Mutating an antibody against a DUF1499 protein

A phenylalanine sits on a loop of the target, a DUF1499 domain-containing protein from Chlorobiaceae, with valine and proline just before it. Both chains of our starting antibody Fv reach this greasy patch. The structures and outcomes here are all model predictions, and none has been tested experimentally.

The target sequence: MDMLNDLFSGVTAMMRGLWPQLQEKPCLINGKLRFCPGSPNCVSSESGSPGEKVDPLEFTGSSADAWLRLKGLIVESGGVIEDEQPEFLWSTFTVPVFGFVDDVEFRLDRAANLIHVRSASRLGFSDLGVNRSRVDQLREAFGKVRKN

The starting antibody: VH: EVQLQESGPSLVKPSQTLSLTCSVTGDSVSSDIWSWIRKFPGNKLEYMGYINFEGITKYHPSLKSRISITRDTSKNQYYLQLNSVTTEDTATYYCASGFLEVWGAGTTVTVSS VL: DIVLTQSPATLSVTPGDSVSLSCRASQSVNNYLHWYQQKSHESPRLLIKYAKTLHSGIPSRFSGSGSGTDFTLSINSVETEDFGMYFCQQSNTAPITFGGGTKLEIK

Modelled complex:
């Protein structure tokens, strides 16, 4: 074990200590995206009150192609893919200017030809609707490619 | 319901420090982003900076050498300090919550001899 | 810094008229463009967020459109309480900046 690995581990641990940390990796709960907790900084296509509701991403044709297209779109939109499973994707987006990290999770619903989405800030305060705006923009961009 | 109210002097002499207080009700200072904005004569608005839930601040570059935003979570207040003021700092000063969703009533500060 | 240029500087209308106010950004701000109203002796009031989304409690006669560099605030059938200043604000790129404002006044 060289000194370089020890140095990087120490720096990584320090950086994680400066940022809000998740207690656990986001995952599916009973095969669905996590429930929004009622705060004004979470939106979901699968759960929550009317004020938390957004529409899912729709696709036609191959679900594998749609999933691949989504991953490309996330990266093009400035997101970072943090974890990927066959029907679940966890990404992060950084809010401009303020620098907050939002968690954006996706669930592929092959039977319904939908990609469900949850976009949430890690702390329980208002986000000025950035999570809703992000989902709306992603859905719009995702739909444009579908027409071609 | 979140409410904000500015308080402080209405008149400050050149070269002195302008100090303003924002009193917050209906939300905790430690759980949100809190901003200062000012409006000059002639209706020009300038975003001055913020303090976030971790106490991290970010300031307008033109003010960086003179500005300080701090908070006191026990009093549920946050503060603006602007050093070495000139007549060009005459403005109405606002505090605001979140990403400027809720604004205080504003307090007019005149910098004059 | 991103400069937001609002036009016209002053718009004189009669209640019942429909109007459009322009905000142009010196470079793309994507959809991180917000609109505020400020009446005399009042604080600014958020109207539209993220270019197009009506803020809670704002009358539906207000709407926003545009993306990137060109944005419009529209008021369908101006009411007497709508007279005052209107500002756009971008939060895409630090520092946060405001437009110079459009004054909506009674003809």
């Amino acid at each position: 074990m060289d000194m370089l690995n020890d140095l990087f581990s120490g720096v990584t641990a320090m950086m994680r200590g400066l940022w809000p940390q998740l207690q656990e990796k986001p995952c599916l709960i009973n095969g669905k995206l996590r429930f929004c907790p009622g705060s004004p900084n979470c939106v979901s296509s699968e759960s929550g009150s009317p004020g938390e509701k957004v529409d899912p991403l729709e696709f036609t044709g191959s679900s594998a192609d749609a999933w691949l297209r989504l991953k490309g779109l996330i990266v093009e939109s400035g997101g970072v893919i943090e974890d990927e499973q066959p029907e679940f994707l966890w990404s992060t987006f950084t809010v401009p200017v303020f620098g907050f990290v939002d968690d954006v999770e996706f669930r592929l619903d092959r039977a319904a030809n939908l990609i469900h989405v949850r976009s949430a800030s890690r702390l329980g305060f208002s986000d000025l609707g950035v999570n809703r705006s992000r989902v709306d923009q992603l859905r719009e961009a995702f739909g444009k490619v579908r027409k071609n | 319901e979140v409410q904000l109210q500015e308080s402080g002097p209405s008149l400050v002499k050149p070269s002195q420090t302008l100090s303003l207080t924002c009193s917050v009700t209906g939300d905790s200072v430690s759980s949100d982003i809190w901003s200062w904005i000012r409006k000059f004569p002639g209706n020009k608005l300038e975003y001055m900076g913020y303090i976030n839930f971790e106490g991290i601040t970010k300031y307008h570059p033109s003010l960086k050498s003179r500005i300080s935003i701090t908070r006191d979570t026990s009093k549920n207040q946050y503060y603006l300090q602007l050093n070495s003021v000139t007549t060009e700092d005459t403005a109405t000063y606002y505090c605001a919550s979140g990403f400027l969703e809720v604004w205080g009533a504003g307090t007019t500060v005149t910098v004059s001899s | 810094d991103i400069v937001l240029t609002q036009s016209p500087a002053t718009l004189s209308v009669t209640p019942g008229d429909s109007v459009s106010l322009s905000c142009r950004a010196s470079q793309s701000v994507n959809n991180y463009l917000h609109w505020y109203q400020q009446k005399s002796h009042e604080s600014p009031r958020l109207l539209i967020k993220y270019a197009k989304t009506l803020h809670s409690g704002i009358p539906s006669r207000f709407s926003g459109s545009g993306s990137g560099t060109d944005f419009t605030l529209s008021i369908n059938s101006v009411e007497t309480e709508d007279f005052g200043m209107y500002f756009c604000q971008q939060s895409n790129t630090a520092p946060i900046t405001f437009g110079g404002g459009t004054k909506l006044e009674i003809k």

Numbering runs sequentially along each chain rather than following an antibody scheme. Each mutant is built on and compared with the best design so far, the reference, which is initially the starting antibody.

We begin with proline in place of heavy-chain Phe53, a CDR-H2 residue that lies against the target's Phe100, Leu123 and Phe125. This mutant is predicted to bind more strongly and becomes the reference. The proline makes no steady contact with the target, so contacts don't explain the gain. Its ring restricts the backbone and may hold the loop in a useful shape.

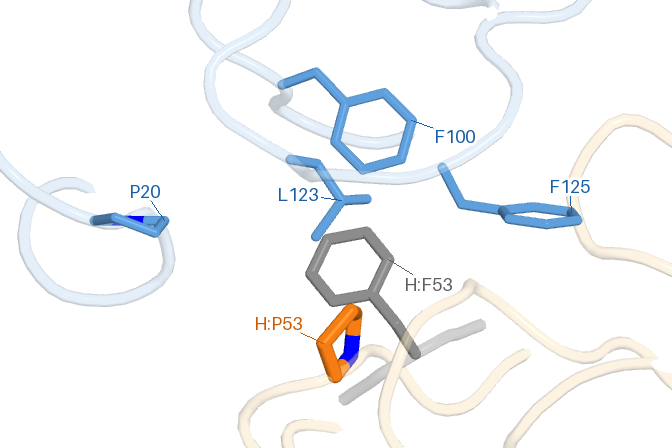
Proline in place of heavy-chain Phe53 near the target's Phe100, Leu123 and Phe125, with the old side chain gray, the new one orange and target residues blue. Throughout, dashed lines are the polar contacts of just the one model drawn; a bond that most other predictions lack is treated as absent in the text.

The next mutant has glutamate in place of heavy-chain Asp27 and leucine in place of heavy-chain Tyr50. The aspartate, in CDR-H1, touches the target's Phe125, while the tyrosine, in CDR-H2, rests on the target's Phe98 and hydrogen-bonds to the backbone of Val97. Predicted binding deteriorates, and neither mutation is kept. Glutamate loses the Phe125 contact, and leucine still reaches Phe98 but cannot make the hydrogen bond. Either loss could be responsible.

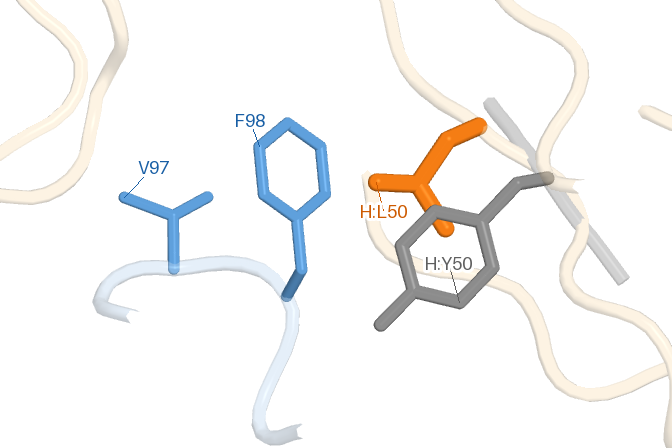
Leucine in place of heavy-chain Tyr50, beside the target's Val97 and Phe98.

Now comes serine in place of heavy-chain Lys58, a CDR-H2 residue with no steady target contact in this reference. The mutation appears to have no effect on modelled binding, so lysine stays. Serine makes no lasting contact either, which suggests that length and charge matter little here at this stage.

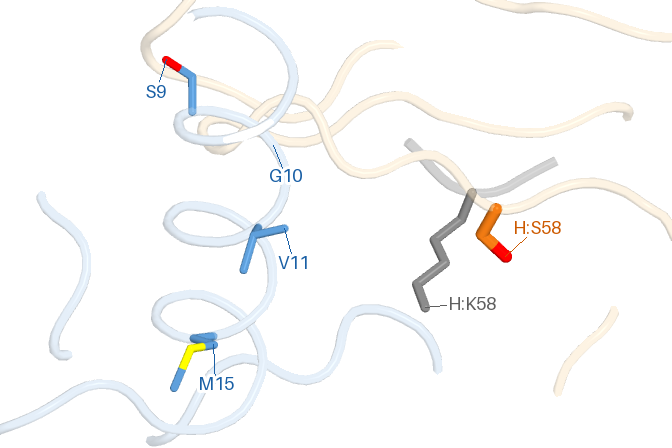
Serine in place of heavy-chain Lys58, with the target's Ser9, Gly10, Val11 and Met15.

In the same loop, threonine goes in place of heavy-chain Ile56, which leans on the target's Leu18. The mutation is predicted to be binding-neutral and is left behind. The smaller, more polar threonine lets go of Leu18, so that contact probably contributes little.

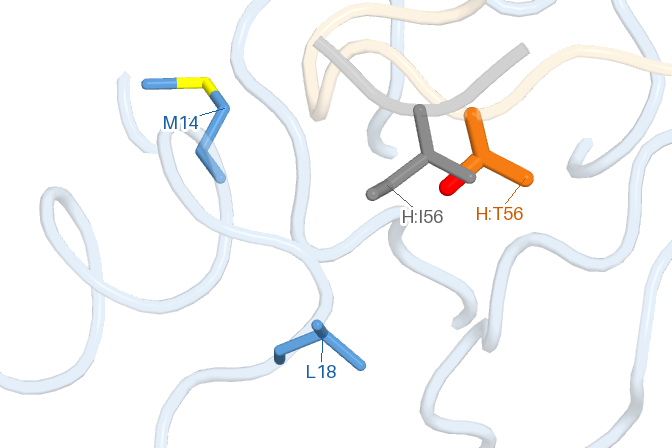
Threonine in place of heavy-chain Ile56, near the target's Met14 and Leu18.

Over in CDR-L2, we have methionine in place of light-chain Tyr50, whose ring covers the target's Leu128, Gly129, Val130 and Ser133. The mutant is a stronger predicted binder and takes over as the reference. Methionine keeps those contacts except Leu128, which now meets light-chain His34. Meanwhile, heavy-chain Glu54 loses touch with the target's Leu18, and light-chain Asn31 with its Gln137. A flexible, nonpolar side chain may fit this junction of loop and helix better than a rigid ring.

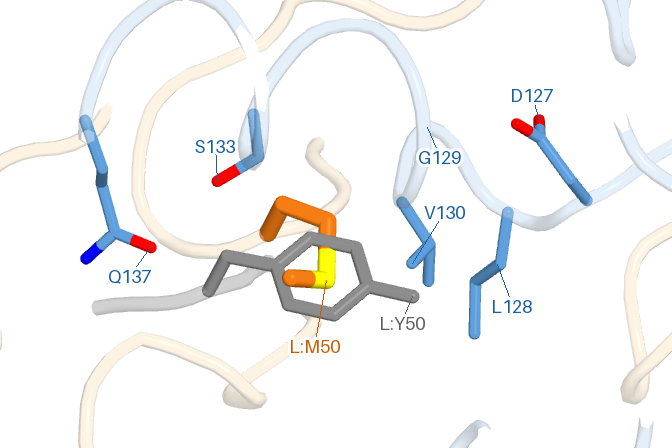
Methionine in place of light-chain Tyr50, against the target's Leu128, Gly129, Val130 and Ser133.

Another mutant puts arginine in place of heavy-chain Tyr50, the residue that meets the target's Phe98 and the Val97 backbone. Binding is expected to deteriorate sharply, so the tyrosine remains. The antibody no longer settles into a reliable position, leaving no new contacts to read. A charge is plausibly hard to bury against these nonpolar residues.

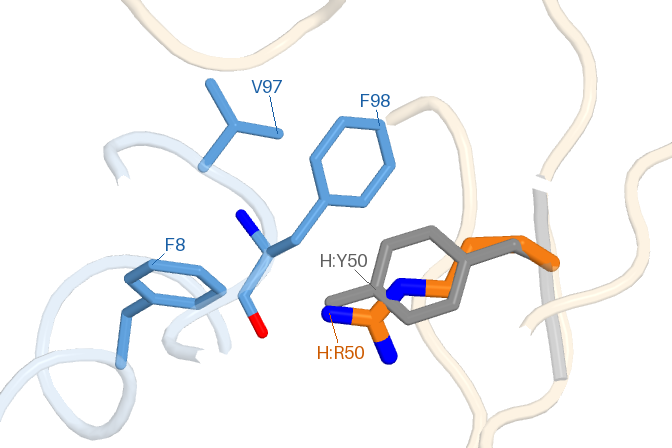
Arginine in place of heavy-chain Tyr50, laid onto the earlier design's pose near the target's Phe8, Val97 and Phe98.

Next are leucine in place of light-chain Tyr32 and tyrosine in place of light-chain Ile96. The former position, in CDR-L1, contacts the target's Pro96, and the latter, in CDR-L3, contacts its Val97 and Phe98. Together the mutations appear to impair modelled binding severely, and both are dropped. No dependable complex emerges. Leucine may cover the proline less well than a ring, or the new tyrosine may crowd Phe98, but the pair cannot be disentangled.

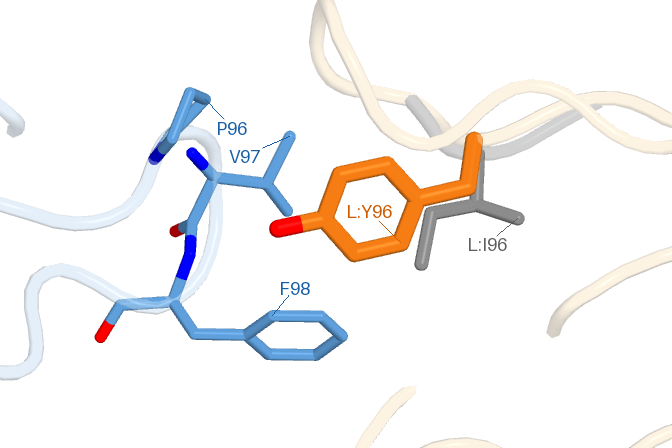
Tyrosine in place of light-chain Ile96, laid onto the earlier design's pose beside the target's Pro96, Val97 and Phe98.

The following mutant combines phenylalanine in place of heavy-chain Tyr50 with lysine in place of light-chain Met50. The tyrosine touches the target's Val97 and Phe98, and the methionine its Gly129, Val130 and Ser133. The combination is a large predicted loss and is discarded, with the antibody's placement again uncertain. Phenylalanine lacks the hydrogen-bonding hydroxyl, and lysine brings a charge to a largely nonpolar contact. Either or both might be costly.

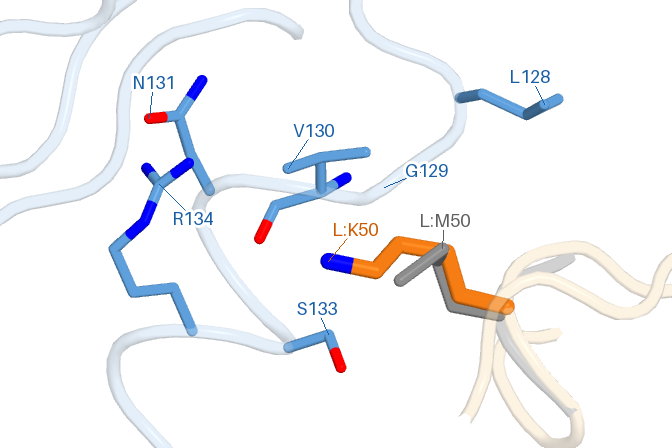
Lysine in place of light-chain Met50, laid onto the earlier design's pose near the target's Gly129, Val130, Ser133 and Arg134.

In CDR-H1, asparagine goes in place of heavy-chain Asp32, which only grazes the target's Gly124 and Phe125. This mutant is predicted to bind more tightly and is the new reference. Asparagine settles against Phe125. The two side chains have nearly the same shape, so the likely benefit is removing a negative charge beside an aromatic ring.

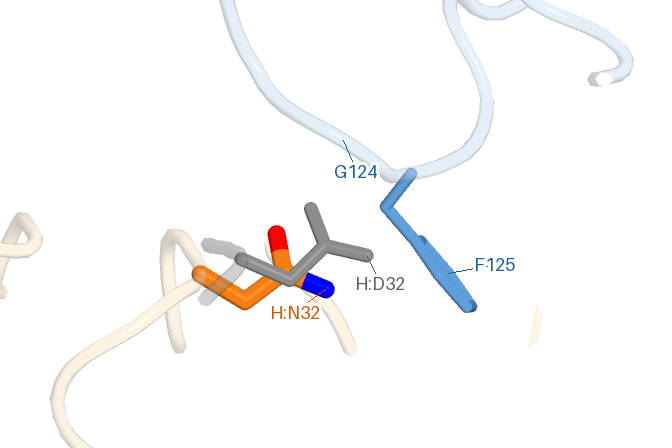
Asparagine in place of heavy-chain Asp32, by the target's Gly124 and Phe125.

Then we have methionine in place of light-chain Asn92, a CDR-L3 residue that just brushes the target's Pro96 and Val97. Predicted binding persists essentially unchanged, and asparagine is retained. Methionine does make fuller contact with Pro96, but any benefit may be offset by the cost of pinning down a flexible side chain.

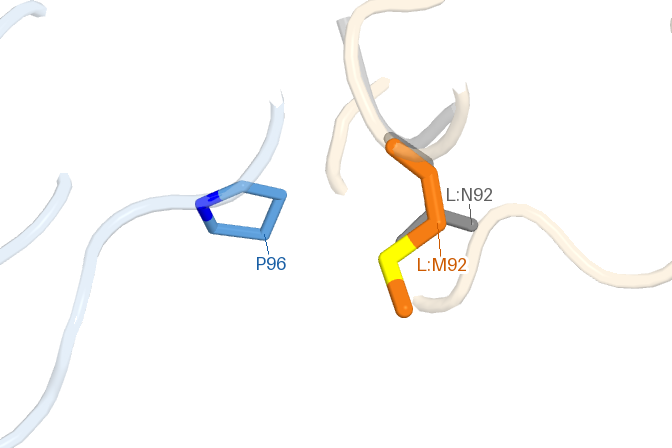
Methionine in place of light-chain Asn92, next to the target's Pro96.

The next pair is asparagine in place of heavy-chain Glu54 and methionine in place of heavy-chain Phe99. The glutamate, in CDR-H2, touches and hydrogen-bonds to the target's Trp19. The phenylalanine, in CDR-H3, sits among the target's Phe98, Phe100, Ser126, Asp127 and Leu128. The pair appears to improve modelled binding, and both join the reference. Asparagine stays on Trp19 without the hydrogen bond, and methionine keeps Phe98, Asp127 and Leu128. Elsewhere, heavy-chain Ile33 reaches the target's Phe125, heavy-chain Pro53 reaches its Leu123, and heavy-chain Tyr50 gains a hydrogen bond to its Phe98 backbone. The heavy chain may be seating more snugly, though neither mutation can take the credit alone.

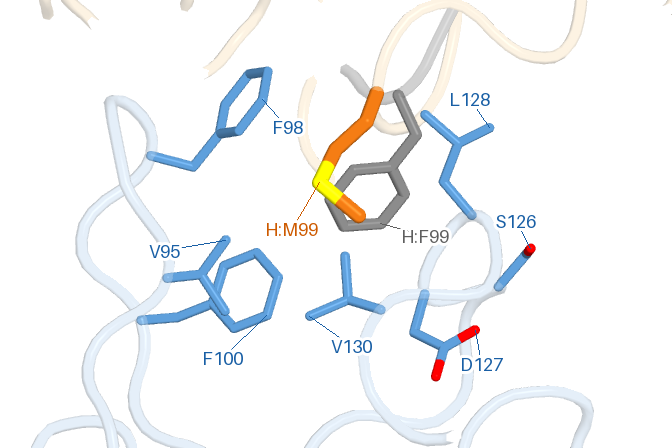
Methionine in place of heavy-chain Phe99, among the target's Phe98, Phe100, Ser126, Asp127 and Leu128.

From there, threonine goes in place of heavy-chain Asn54, which touches the target's Trp19, and glutamine in place of heavy-chain Glu101, a CDR-H3 residue that hydrogen-bonds to the target's Ser126 and contacts its Leu128. The mutant is a weaker predicted binder and is set aside. Yet threonine trades Trp19 for a hydrogen bond to the target's Leu18 backbone, glutamine keeps the old contacts and adds a bond to the Ser126 backbone, and heavy-chain Ile56 meets Leu18. The extra hydrogen bonds may not repay the lost tryptophan contact or the lost charge.

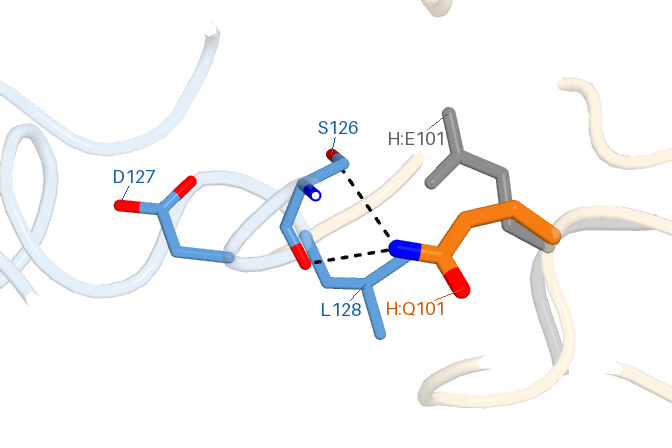
Glutamine in place of heavy-chain Glu101, near the target's Ser126, Asp127 and Leu128.

Now take methionine in place of heavy-chain Asn52 and asparagine in place of light-chain Thr93. The heavy-chain residue, in CDR-H2, lies on the target's Trp19, and the light-chain one, in CDR-L3, skims its Val97. Predicted binding improves, and this mutant becomes the reference. Methionine spans the target's Leu18 and Trp19, while asparagine only brushes its Phe8 and Val97. Heavy-chain Ile33, Asn54 and Lys58 gain contacts with the target's Trp19, Leu18 backbone and Met15, respectively. Heavy-chain Tyr50 gives up its backbone hydrogen bonds, and heavy-chain Pro53 leaves the target's Leu123. Better coverage of the greasy patch around Trp19 is a plausible reason, although neither mutation is tried separately.

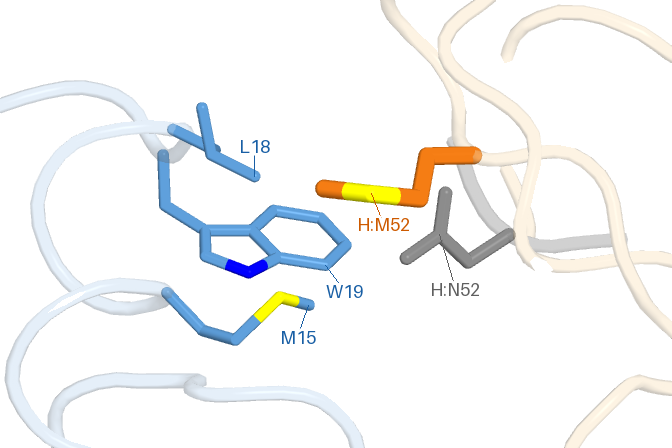
Methionine in place of heavy-chain Asn52, against the target's Met15, Leu18 and Trp19.

Another pair is lysine in place of heavy-chain Met99, which contacts the target's Phe98, Phe100, Asp127 and Leu128, and serine in place of light-chain Asn93, at the fringe of the target's Phe8 and Val97. These appear to impair modelled binding and are not carried forward. Lysine keeps the nonpolar contacts and hydrogen-bonds to the target's Ser126 backbone, but loses Asp127. Serine only grazes Val97, and heavy-chain Met52 slips off the target's Leu18. A charge in these oily surroundings is the likelier culprit, though serine may contribute.

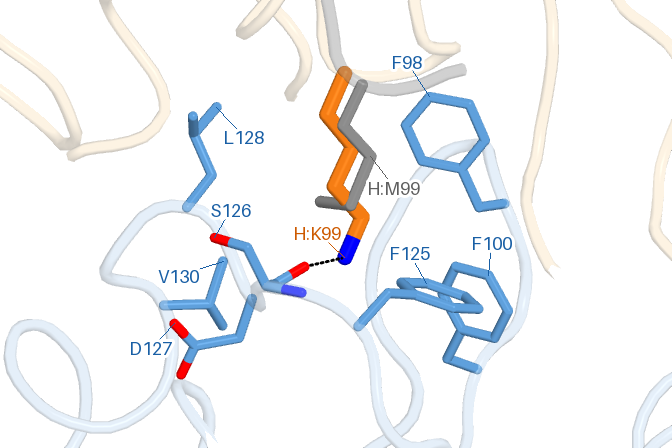
Lysine in place of heavy-chain Met99, among the target's Phe98, Phe100, Ser126 and Leu128.

Arginine in place of heavy-chain Tyr50 now accompanies leucine in place of light-chain Tyr32. The heavy-chain ring rests on the target's Phe98, and the light-chain ring on its Pro96 and Val130. The result is a steep predicted loss, and both tyrosines stay. No trustworthy binding arrangement is found. Arginine alone had a similar effect earlier, so it could account for this without the leucine.

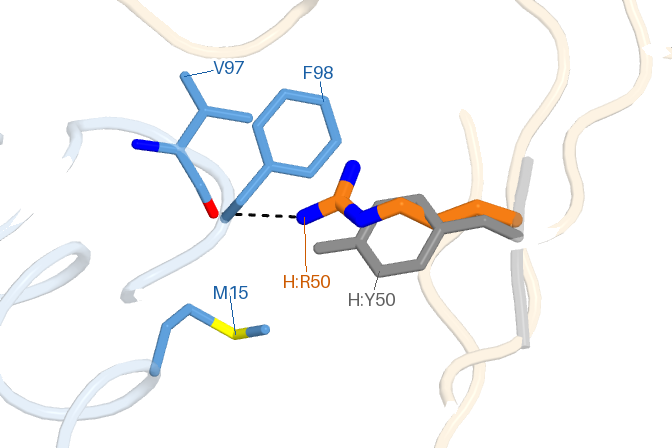
Arginine in place of heavy-chain Tyr50, near the target's Met15, Val97 and Phe98.

Back in CDR-H1, isoleucine goes in place of heavy-chain Ser31, which hardly reaches the target's Phe125. The mutant is predicted to bind comparably to the reference, which stands. Isoleucine is just as marginal a contact, so its added nonpolar surface probably has little to bury against.

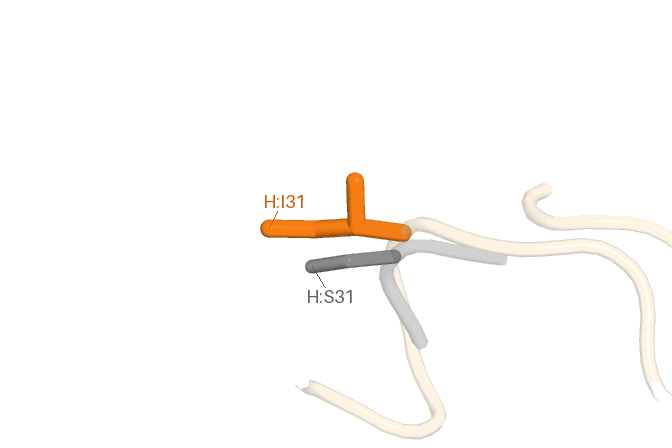
Isoleucine in place of heavy-chain Ser31, with no target residue close enough to be drawn.

In the framework, we have phenylalanine in place of light-chain Lys49, which lies along the target's Leu128. Predicted binding deteriorates greatly, and lysine is kept. The ring touches the target's Leu128 and Gly129, but heavy-chain Glu101 loses its hydrogen bond to the target's Ser126. The lysine may help position that glutamate, or the ring may simply be too bulky.

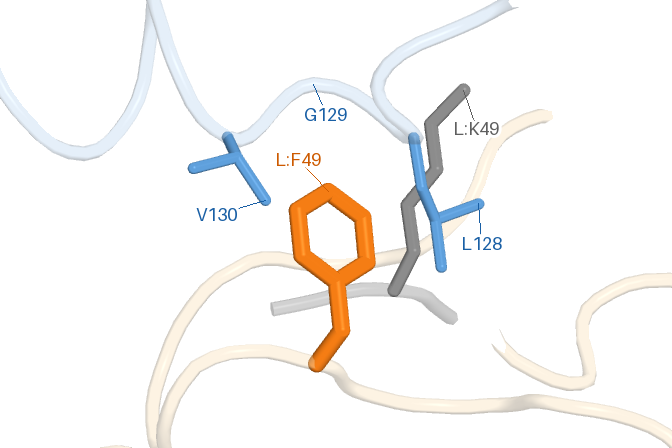
Phenylalanine in place of light-chain Lys49, beside the target's Leu128, Gly129 and Val130.

The best design overall carries heavy-chain Asn32, Met52, Pro53, Asn54 and Met99, with light-chain Met50 and Asn93. It is predicted to bind far better than the starting antibody, with a confidently modelled interface.

Its sequence: VH: EVQLQESGPSLVKPSQTLSLTCSVTGDSVSSNIWSWIRKFPGNKLEYMGYIMPNGITKYHPSLKSRISITRDTSKNQYYLQLNSVTTEDTATYYCASGMLEVWGAGTTVTVSS VL: DIVLTQSPATLSVTPGDSVSLSCRASQSVNNYLHWYQQKSHESPRLLIKMAKTLHSGIPSRFSGSGSGTDFTLSINSVETEDFGMYFCQQSNNAPITFGGGTKLEIK

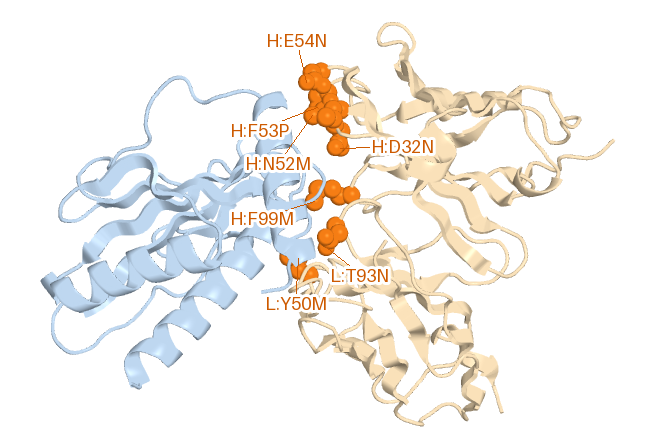
The whole final complex, with the target pale blue, the antibody pale orange and side chains that differ from the start shown as orange spheres.

What the predictions favor against this target is mostly uncharged, well-fitted packing. The target's Pro96, Val97, Phe98 and Phe100 form the center, covered by heavy-chain Ile33, Tyr50 and Met99 and light-chain Tyr32 and Ile96. Keep those tyrosines, since every mutant replacing one fares worse, though usually with a second mutation present. On the flanks, flexible nonpolar methionines suit heavy-chain position 52, over the target's Leu18 and Trp19, and light-chain position 50, over its Val130. Proline is favored at heavy-chain position 53, and a neutral amide at heavy-chain position 32, beside the target's Phe125.

The predictions argue against arginine at heavy-chain position 50 and, less certainly, lysine at heavy-chain position 99 or light-chain position 50. They do favor keeping the charged light-chain Lys49 and heavy-chain Glu101 near the target's Ser126 and Leu128. The mutations tried at heavy-chain positions 31, 56 and 58 and light-chain position 92 make little difference, so an extra contact alone is no reason to expect tighter binding.